Designing a minibinder against a Maricaulis RelE/ParE family toxin

The target is a RelE/ParE family toxin from a type II toxin-antitoxin system of Maricaulis.

Target sequence: MGRDWRLTPLAEQSLREIARWTIETFGQNQAAAYMNDLIARCSELANGQAFEQNCSQLVDSAMPEDMCFSRCGQHFIVFVRDSDFVTIIEILHARSNLPARLSNLGEK

Starting binder sequence: MSLSPEEEKRVRRLASEGFAAVQSTLDEMAARGASDEEIEEAFQRMMDDYARENGGLSGAELKAYRRIARVALIFWLVKND

Backbone model:
Amino acid sequence: MGRDWRLTPLAEQSLREIARWTIETFGQNQAAAYMNDLIARCSELANGQAFEQNCSQLVDSAMPEDMCFSRCGQHFIVFVRDSDFVTIIEILHARSNLPARLSNLGEK
Amino acid sequence: MSLSPEEEKRVRRLASEGFAAVQSTLDEMAARGASDEEIEEAFQRMMDDYARENGGLSGAELKAYRRIARVALIFWLVKND
Repeated sequence: MGRDWRLTPLAEQSLREIARWTIETFGQNQAAAYMNDLIARCSELANGQAFEQNCSQLVDSAMPEDMCFSRCGQHFIVFVRDSDFVTIIEILHARSNLPARLSNLGEK
Repeated sequence: MSLSPEEEKRVRRLASEGFAAVQSTLDEMAARGASDEEIEEAFQRMMDDYARENGGLSGAELKAYRRIARVALIFWLVKND
């Protein structure tokens, strides 16, 4: 159907932290719905079925040219795309300073 | 590809039943000190087997089933952290 997708170790850790926080804040049922939306968005991005923006539109510093983001709920899914995969680099809270956080990902 | 509400309800029920069926194995693996990677691999295999043995899923149903299963595993991992 579409391209496959995968998570970096950093993104995996972020998903667990998001899950922990949402369970503690809203309870398991609401957390499950939210987490399902995040994972579904990853599949939609891999299939080219979701809105995305290039990170270079937010950050003037050197970034991987193909690094993009997509908003899902209260988070931005940051990813890169190649011919075979969408690789989810990180999942950042929407209220974070996105330009600063993206610049830090580019340095690492 | 999207599921009808009825299809989604059935898929969620099957995923819930599958997770319940494998949970004791996950608990035992964690007690033995299995790595998260070993647990994730075993979980994927057991959940796919469960779906196949219980009527089979294909296309959009299987994608939704695997998504729901992955979320359940993430929650289980958080609890056993």

Every structure and every effect on binding described here is a computer prediction, not a measurement.

The first design makes A69G/F75M in helix 3 of the starting binder, the initial parent. A69 has no lasting contact with the target, while F75 lies against target A19, I23, Q28, A31, A32 and M35. Predicted binding is essentially unchanged, and the parent stays. M75 keeps much of the patch but no longer reaches target A19 or M35, which suggests that a flexible hydrophobic side chain can stand in for the ring.

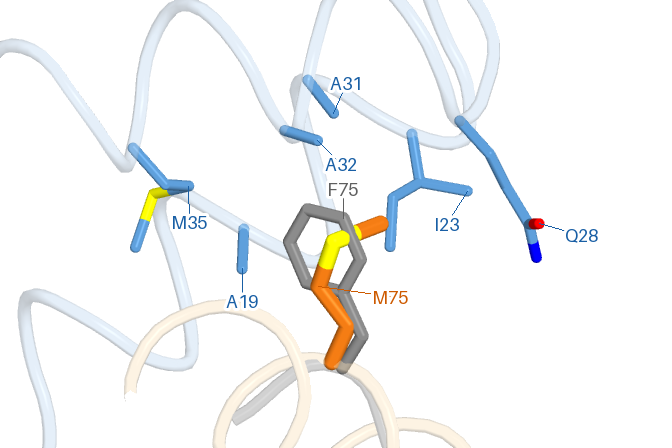
F75M, with the old side chain in gray, the new one in orange, and target A19, I23, Q28, A31, A32 and M35 in blue. Throughout, dashed lines are the polar contacts of just the one model drawn; the description keeps to bonds found in a majority of the models.

R70I/V71Y changes neighbors in helix 3, where R70 rests on target I39 and V71 on target M35 and N36. The pair is predicted to diminish binding greatly and is dropped. No reliable bound arrangement emerges, so there are no new contacts to read. Tyrosine may be too bulky for the valine's place, but its effect cannot be separated from that of R70I.

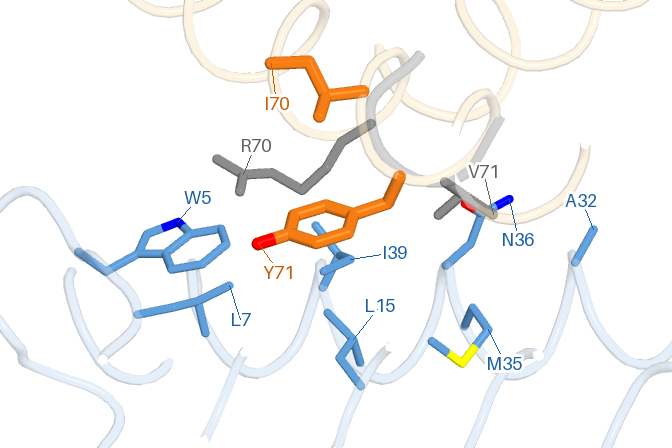
V71Y and R70I with target W5, L7, L15, A32, M35, N36 and I39.

D36E lengthens an acidic side chain in binder helix 2 that forms a salt bridge with target R16. This is predicted to boost binding, and the design becomes the parent. E36 makes the same salt bridge, so the contacts alone do not explain the gain. Perhaps the extra methylene lets the charges meet with less strain.

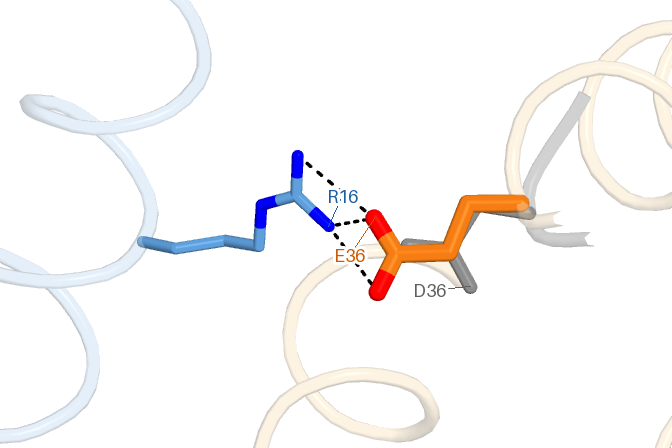
D36E beside target R16.

V71E puts a carboxylate in helix 3, where the parent's valine sits against target A32, M35 and N36. The mutation is predicted to diminish binding sharply, so valine stays. The binder can no longer be placed with confidence. As the only change, V71E is responsible, probably because it forces a charge to shed water in a snug site with no opposite charge to compensate.

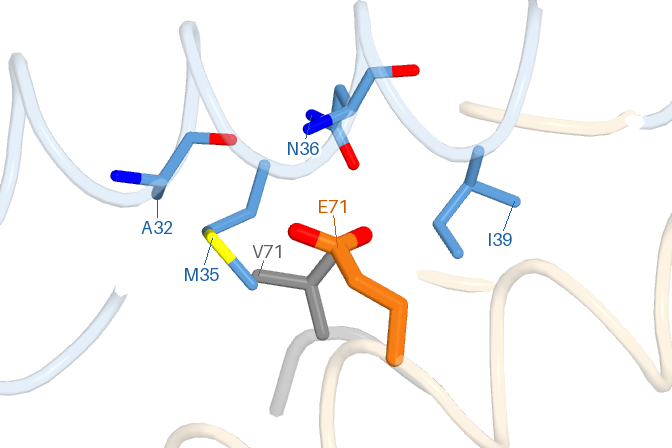
V71E with target A32, M35, N36 and I39.

K63R/R67L/F75V runs along helix 3. K63 grazes target N47, R67 hydrogen-bonds to target N36 and lies against N36, I39 and A40, and F75 covers the patch around target I23 and A32. Together the mutations are predicted to diminish binding, and none is kept. The binder shifts: R63 pairs with target D4, L67 meets target W5, and V75 only skims its patch. Binder E40 and R70 gain salt bridges, but R70, V71 and I74 each lose a packing contact. Removing two large side chains plausibly loosens the original fit more than the new contacts can repay.

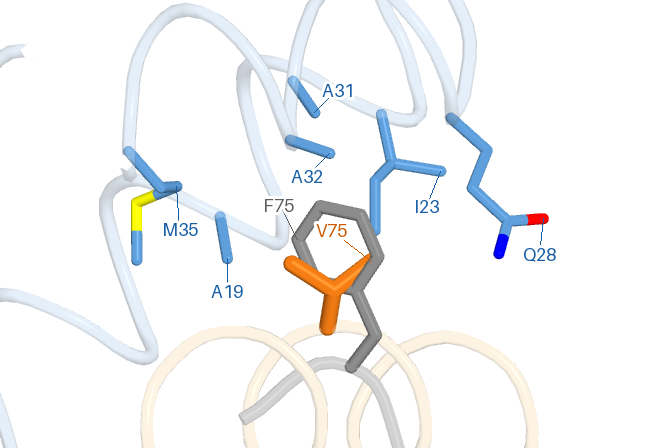
F75V with target A19, I23, Q28, A31, A32 and M35.

E40K/L77F reverses a charge in helix 2 and adds a ring in helix 3. Binder E40 sits near the similarly charged target E12, and L77 leans on target R16. The combination is predicted to boost binding and becomes the parent. K40 now forms a salt bridge with target E12, although it lies near the positive R16, and F77 stays against R16. Turning repulsion into attraction is a likely benefit, and an aromatic face suits arginine, but this design does not separate the two.

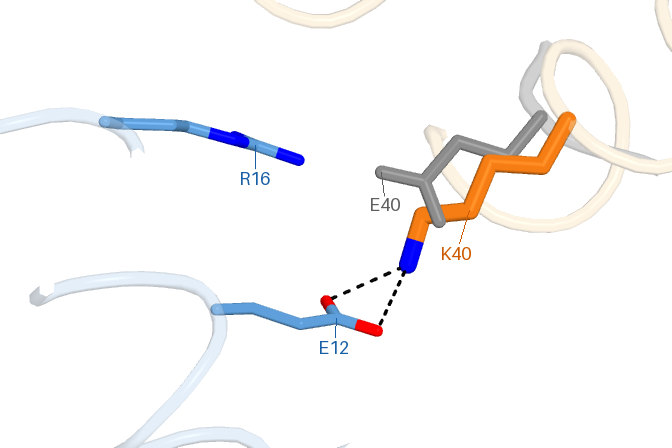
E40K with target E12 and R16.

In K40E/I74V/F75H, the residues replaced are the lysine paired with target E12, the isoleucine lying on target R16 and M35, and the phenylalanine on the patch around target I23. The design is predicted to diminish binding severely and is set aside. It yields no trustworthy pose. Renewed repulsion, a shorter side chain at 74 and a polar ring on a largely nonpolar surface could all contribute.

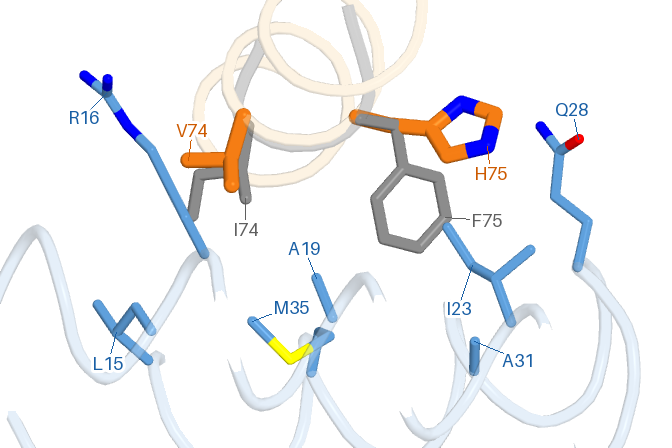
F75H and I74V laid onto the parent's pose, with target L15, R16, A19, I23, Q28, A31 and M35.

I68R/K79L alters two helix 3 residues: I68 just brushes target N36, and K79 has no consistent partner. Binding is predicted to stay about level, so the parent is retained. R68 brushes N36 as before, and L79 picks up target I23. That added hydrophobic contact may be too peripheral to matter.

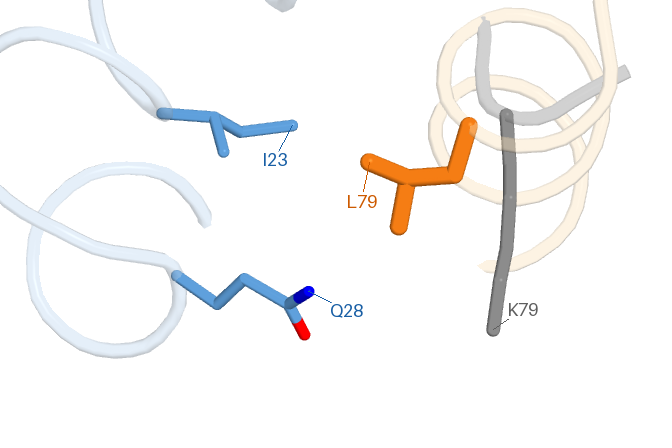
K79L with target I23 and Q28.

The next design takes I68R alone, again replacing the isoleucine that lightly touches target N36. The prediction shows no real change in binding, and the parent stands. The arginine makes the same glancing contact. Since such different side chains are interchangeable, position 68 probably faces mostly solvent.

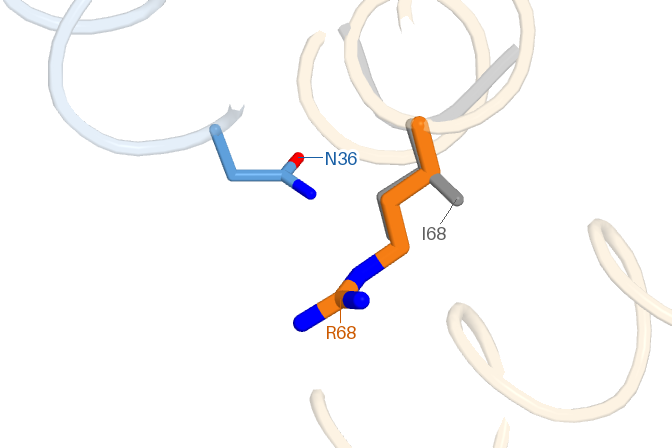
I68R beside target N36.

F75Y/F77H makes two binder rings more polar. F75 occupies the patch that includes target A19, I23 and M35, while F77 lies on target R16. These mutations are predicted to diminish binding by a wide margin and are discarded. With no dependable pose, the cause is uncertain. The tyrosine hydroxyl may lack room or a partner, and histidine may offer arginine a poorer surface than phenylalanine does.

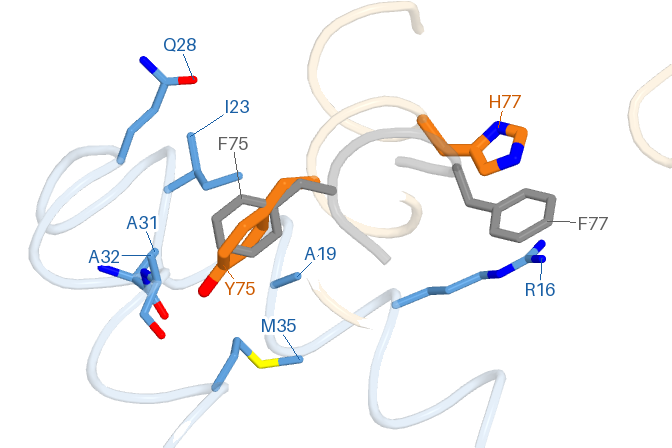
F75Y and F77H with target R16, A19, I23, Q28, A31, A32 and M35.

I68R/R70F/D81E involves helix 3 and the binder's C-terminal residue. In the parent, I68 grazes target N36, R70 lies against target W5 and I39, and D81 forms a salt bridge with target R20. The trio is predicted to boost binding, and all three pass into the new parent. F70 settles against target L7 and I39, E81 bridges both target R16 and R20, and R68 still hardly reaches N36. Because I68R was neutral alone, the gain likely comes from the ring's match to a hydrophobic surface, the longer acid's reach, or both.

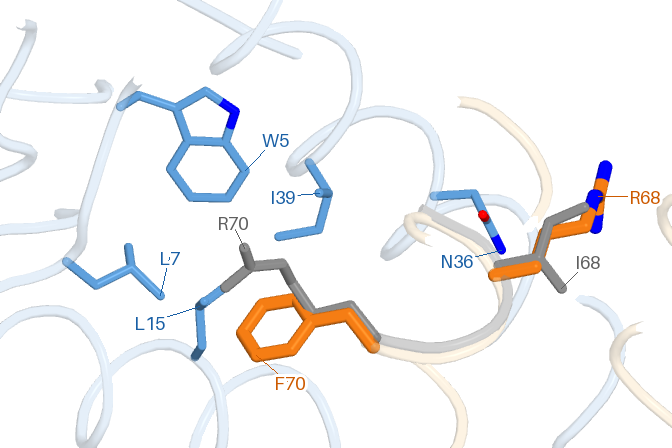
R70F and I68R with target W5, L7, L15, N36 and I39.

F75L swaps in a branched aliphatic side chain for the ring that touches target A19, I23, Q28, A31, A32 and M35. Predicted binding holds roughly steady, and the parent keeps F75. L75 contacts only target I23 and A32. Among other adjustments, binder I74 loses target M35, and binder R67 trades target A40 for a hydrogen bond to S43. An aromatic ring thus seems dispensable at 75 if a sizeable hydrophobic group remains.

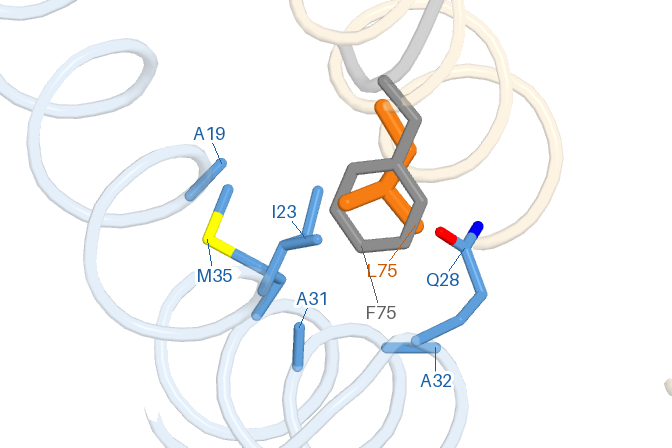
F75L with target A19, I23, Q28, A31, A32 and M35.

I74M/F77E changes two binder residues that lie on target R16, with I74 also touching target L15 and M35. The pair is predicted to diminish binding markedly and is not carried forward. M74 loses M35, and E77 forms a salt bridge with R16 while binder E81 loses its own bridge to that arginine. Binder R67 and V71 also change partners. The new acid may simply compete for an arginine that is already served, at the cost of packing, though the methionine could be equally responsible.

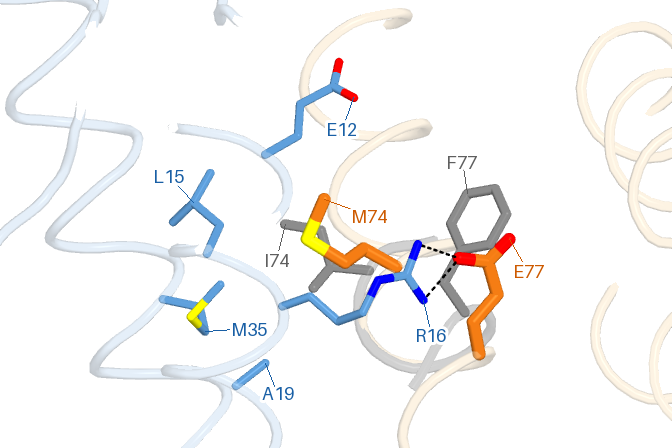
I74M and F77E with target E12, L15, R16, A19 and M35.

K40N/R67M replaces two positive binder residues with neutral ones. K40 pairs with target E12, and R67 hydrogen-bonds to target N36 while lying along I39 and A40. This design is predicted to diminish binding strongly, leaving the parent in place. N40 finds no stable partner, and M67 keeps target I39 and A40 but loses N36. A new hydrogen bond from binder K63 to target S43 apparently cannot make up for this. One or both of the lost polar interactions probably matter.

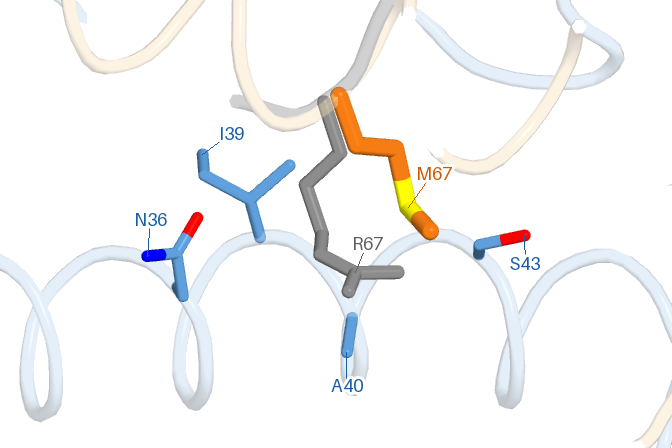
R67M with target N36, I39, A40 and S43.

R10K/K63A/K79L spans helices 1 and 3. R10 has no persistent target contact, while K63 and K79 only skim target N47 and Q28, respectively. The predicted effect on binding is negligible, and the mutations are not adopted. K10 and A63 have no steady partners, and L79 still skims Q28. Binder E81 loses its bridge to target R16, which suggests that this particular bridge is not essential.

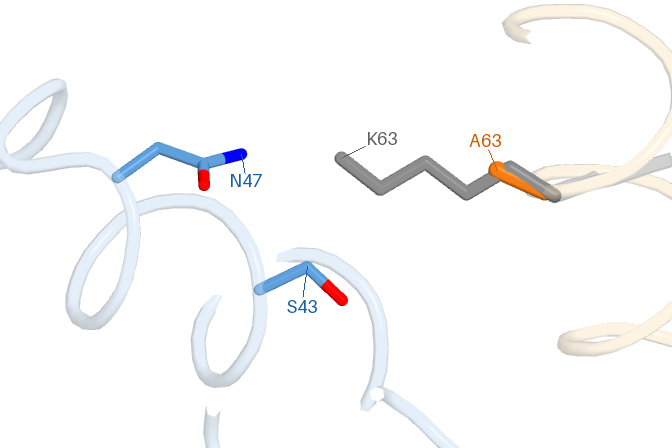
K63A with target S43 and N47.

K40E/F75V reverses the charge that pairs with target E12 and shrinks the side chain covering the patch around target I23 and A32. It is predicted to diminish binding steeply, and the parent remains. E40 has no steady contact, and V75 reaches only target I23 and Q28. Binder K79 gains a hydrogen bond to target Q28, while E81 lets go of target R16. Valine is probably too short to fill a site that accepts leucine and methionine, but the lost salt bridge at 40 may count as much.

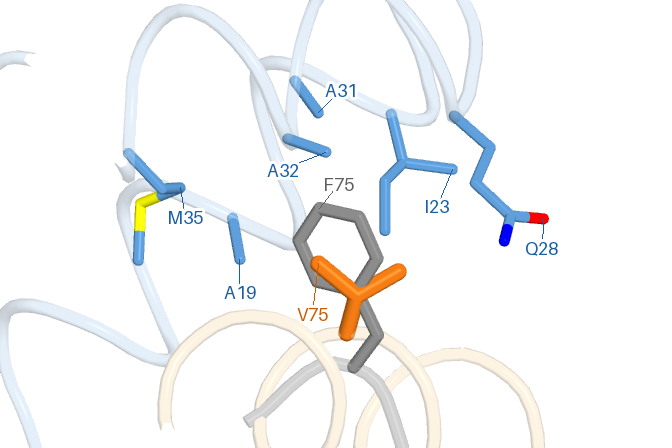
F75V shown against target A19, I23, Q28, A31, A32 and M35.

E41R reverses the charge of a helix 2 residue with no regular target contact. Binding is predicted to be much the same, so E41 stays. R41 does not engage the target either. Charge on this helix seems to matter where it faces a partner, and little just one position away.

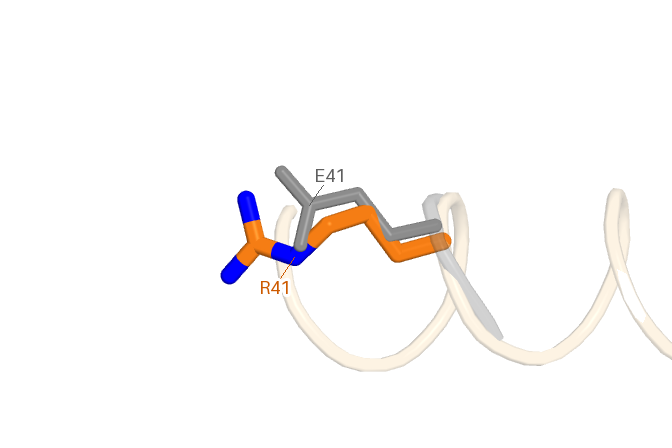
E41R, with no target residue close enough to be drawn.

The best design overall is the parent produced by I68R/R70F/D81E. It carries D36E/E40K/I68R/R70F/L77F/D81E relative to the start, a set that is predicted to boost binding greatly, and its interface is modelled with confidence.

Final binder sequence: MSLSPEEEKRVRRLASEGFAAVQSTLDEMAARGASEEEIKEAFQRMMDDYARENGGLSGAELKAYRRRAFVALIFWFVKNE

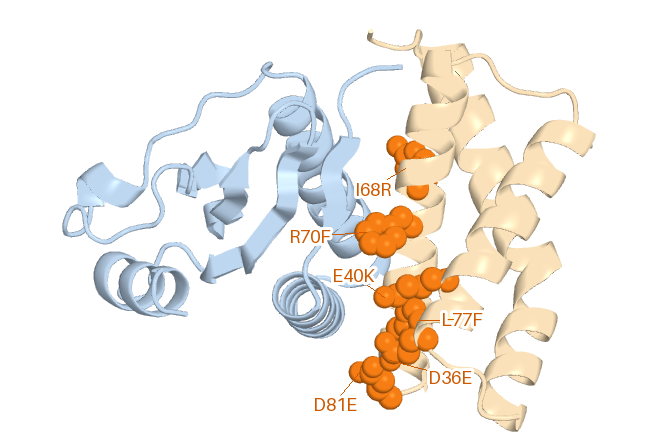
The whole final complex, with the target in pale blue, the binder in pale orange, and side chains that differ from the start as orange spheres.

The predictions favor a binder whose helix 3 lays a hydrophobic face along this target. F70 meets target L7 and I39, V71 meets M35 and N36, and I74 meets L15, R16 and M35. Position 75 calls for a sizeable nonpolar side chain on the patch around target I23 and A32, with phenylalanine, leucine and apparently methionine all serving. Binder F77 rests on target R16, and V78 on R16 and R20.

Around that face, the predictions favor matched polar partners: glutamate at 36 for target R16, lysine at 40 for target E12, arginine at 67 for the hydrogen bond to target N36, and an acid at 81 for target R20. Of the retained mutations, only D36E shows a predicted benefit in isolation. Binder positions 10, 41, 63, 68, 69 and 79 appear tolerant of change.

The clearest thing to avoid is an acid at binder position 71. Combined mutations also argue, less directly, against a bulky ring at 71, valine or polar rings at 75, polar or acidic residues at 77, replacing I74, and giving up K40 or R67. An extra salt bridge is not expected to boost binding when it comes at the expense of the hydrophobic fit.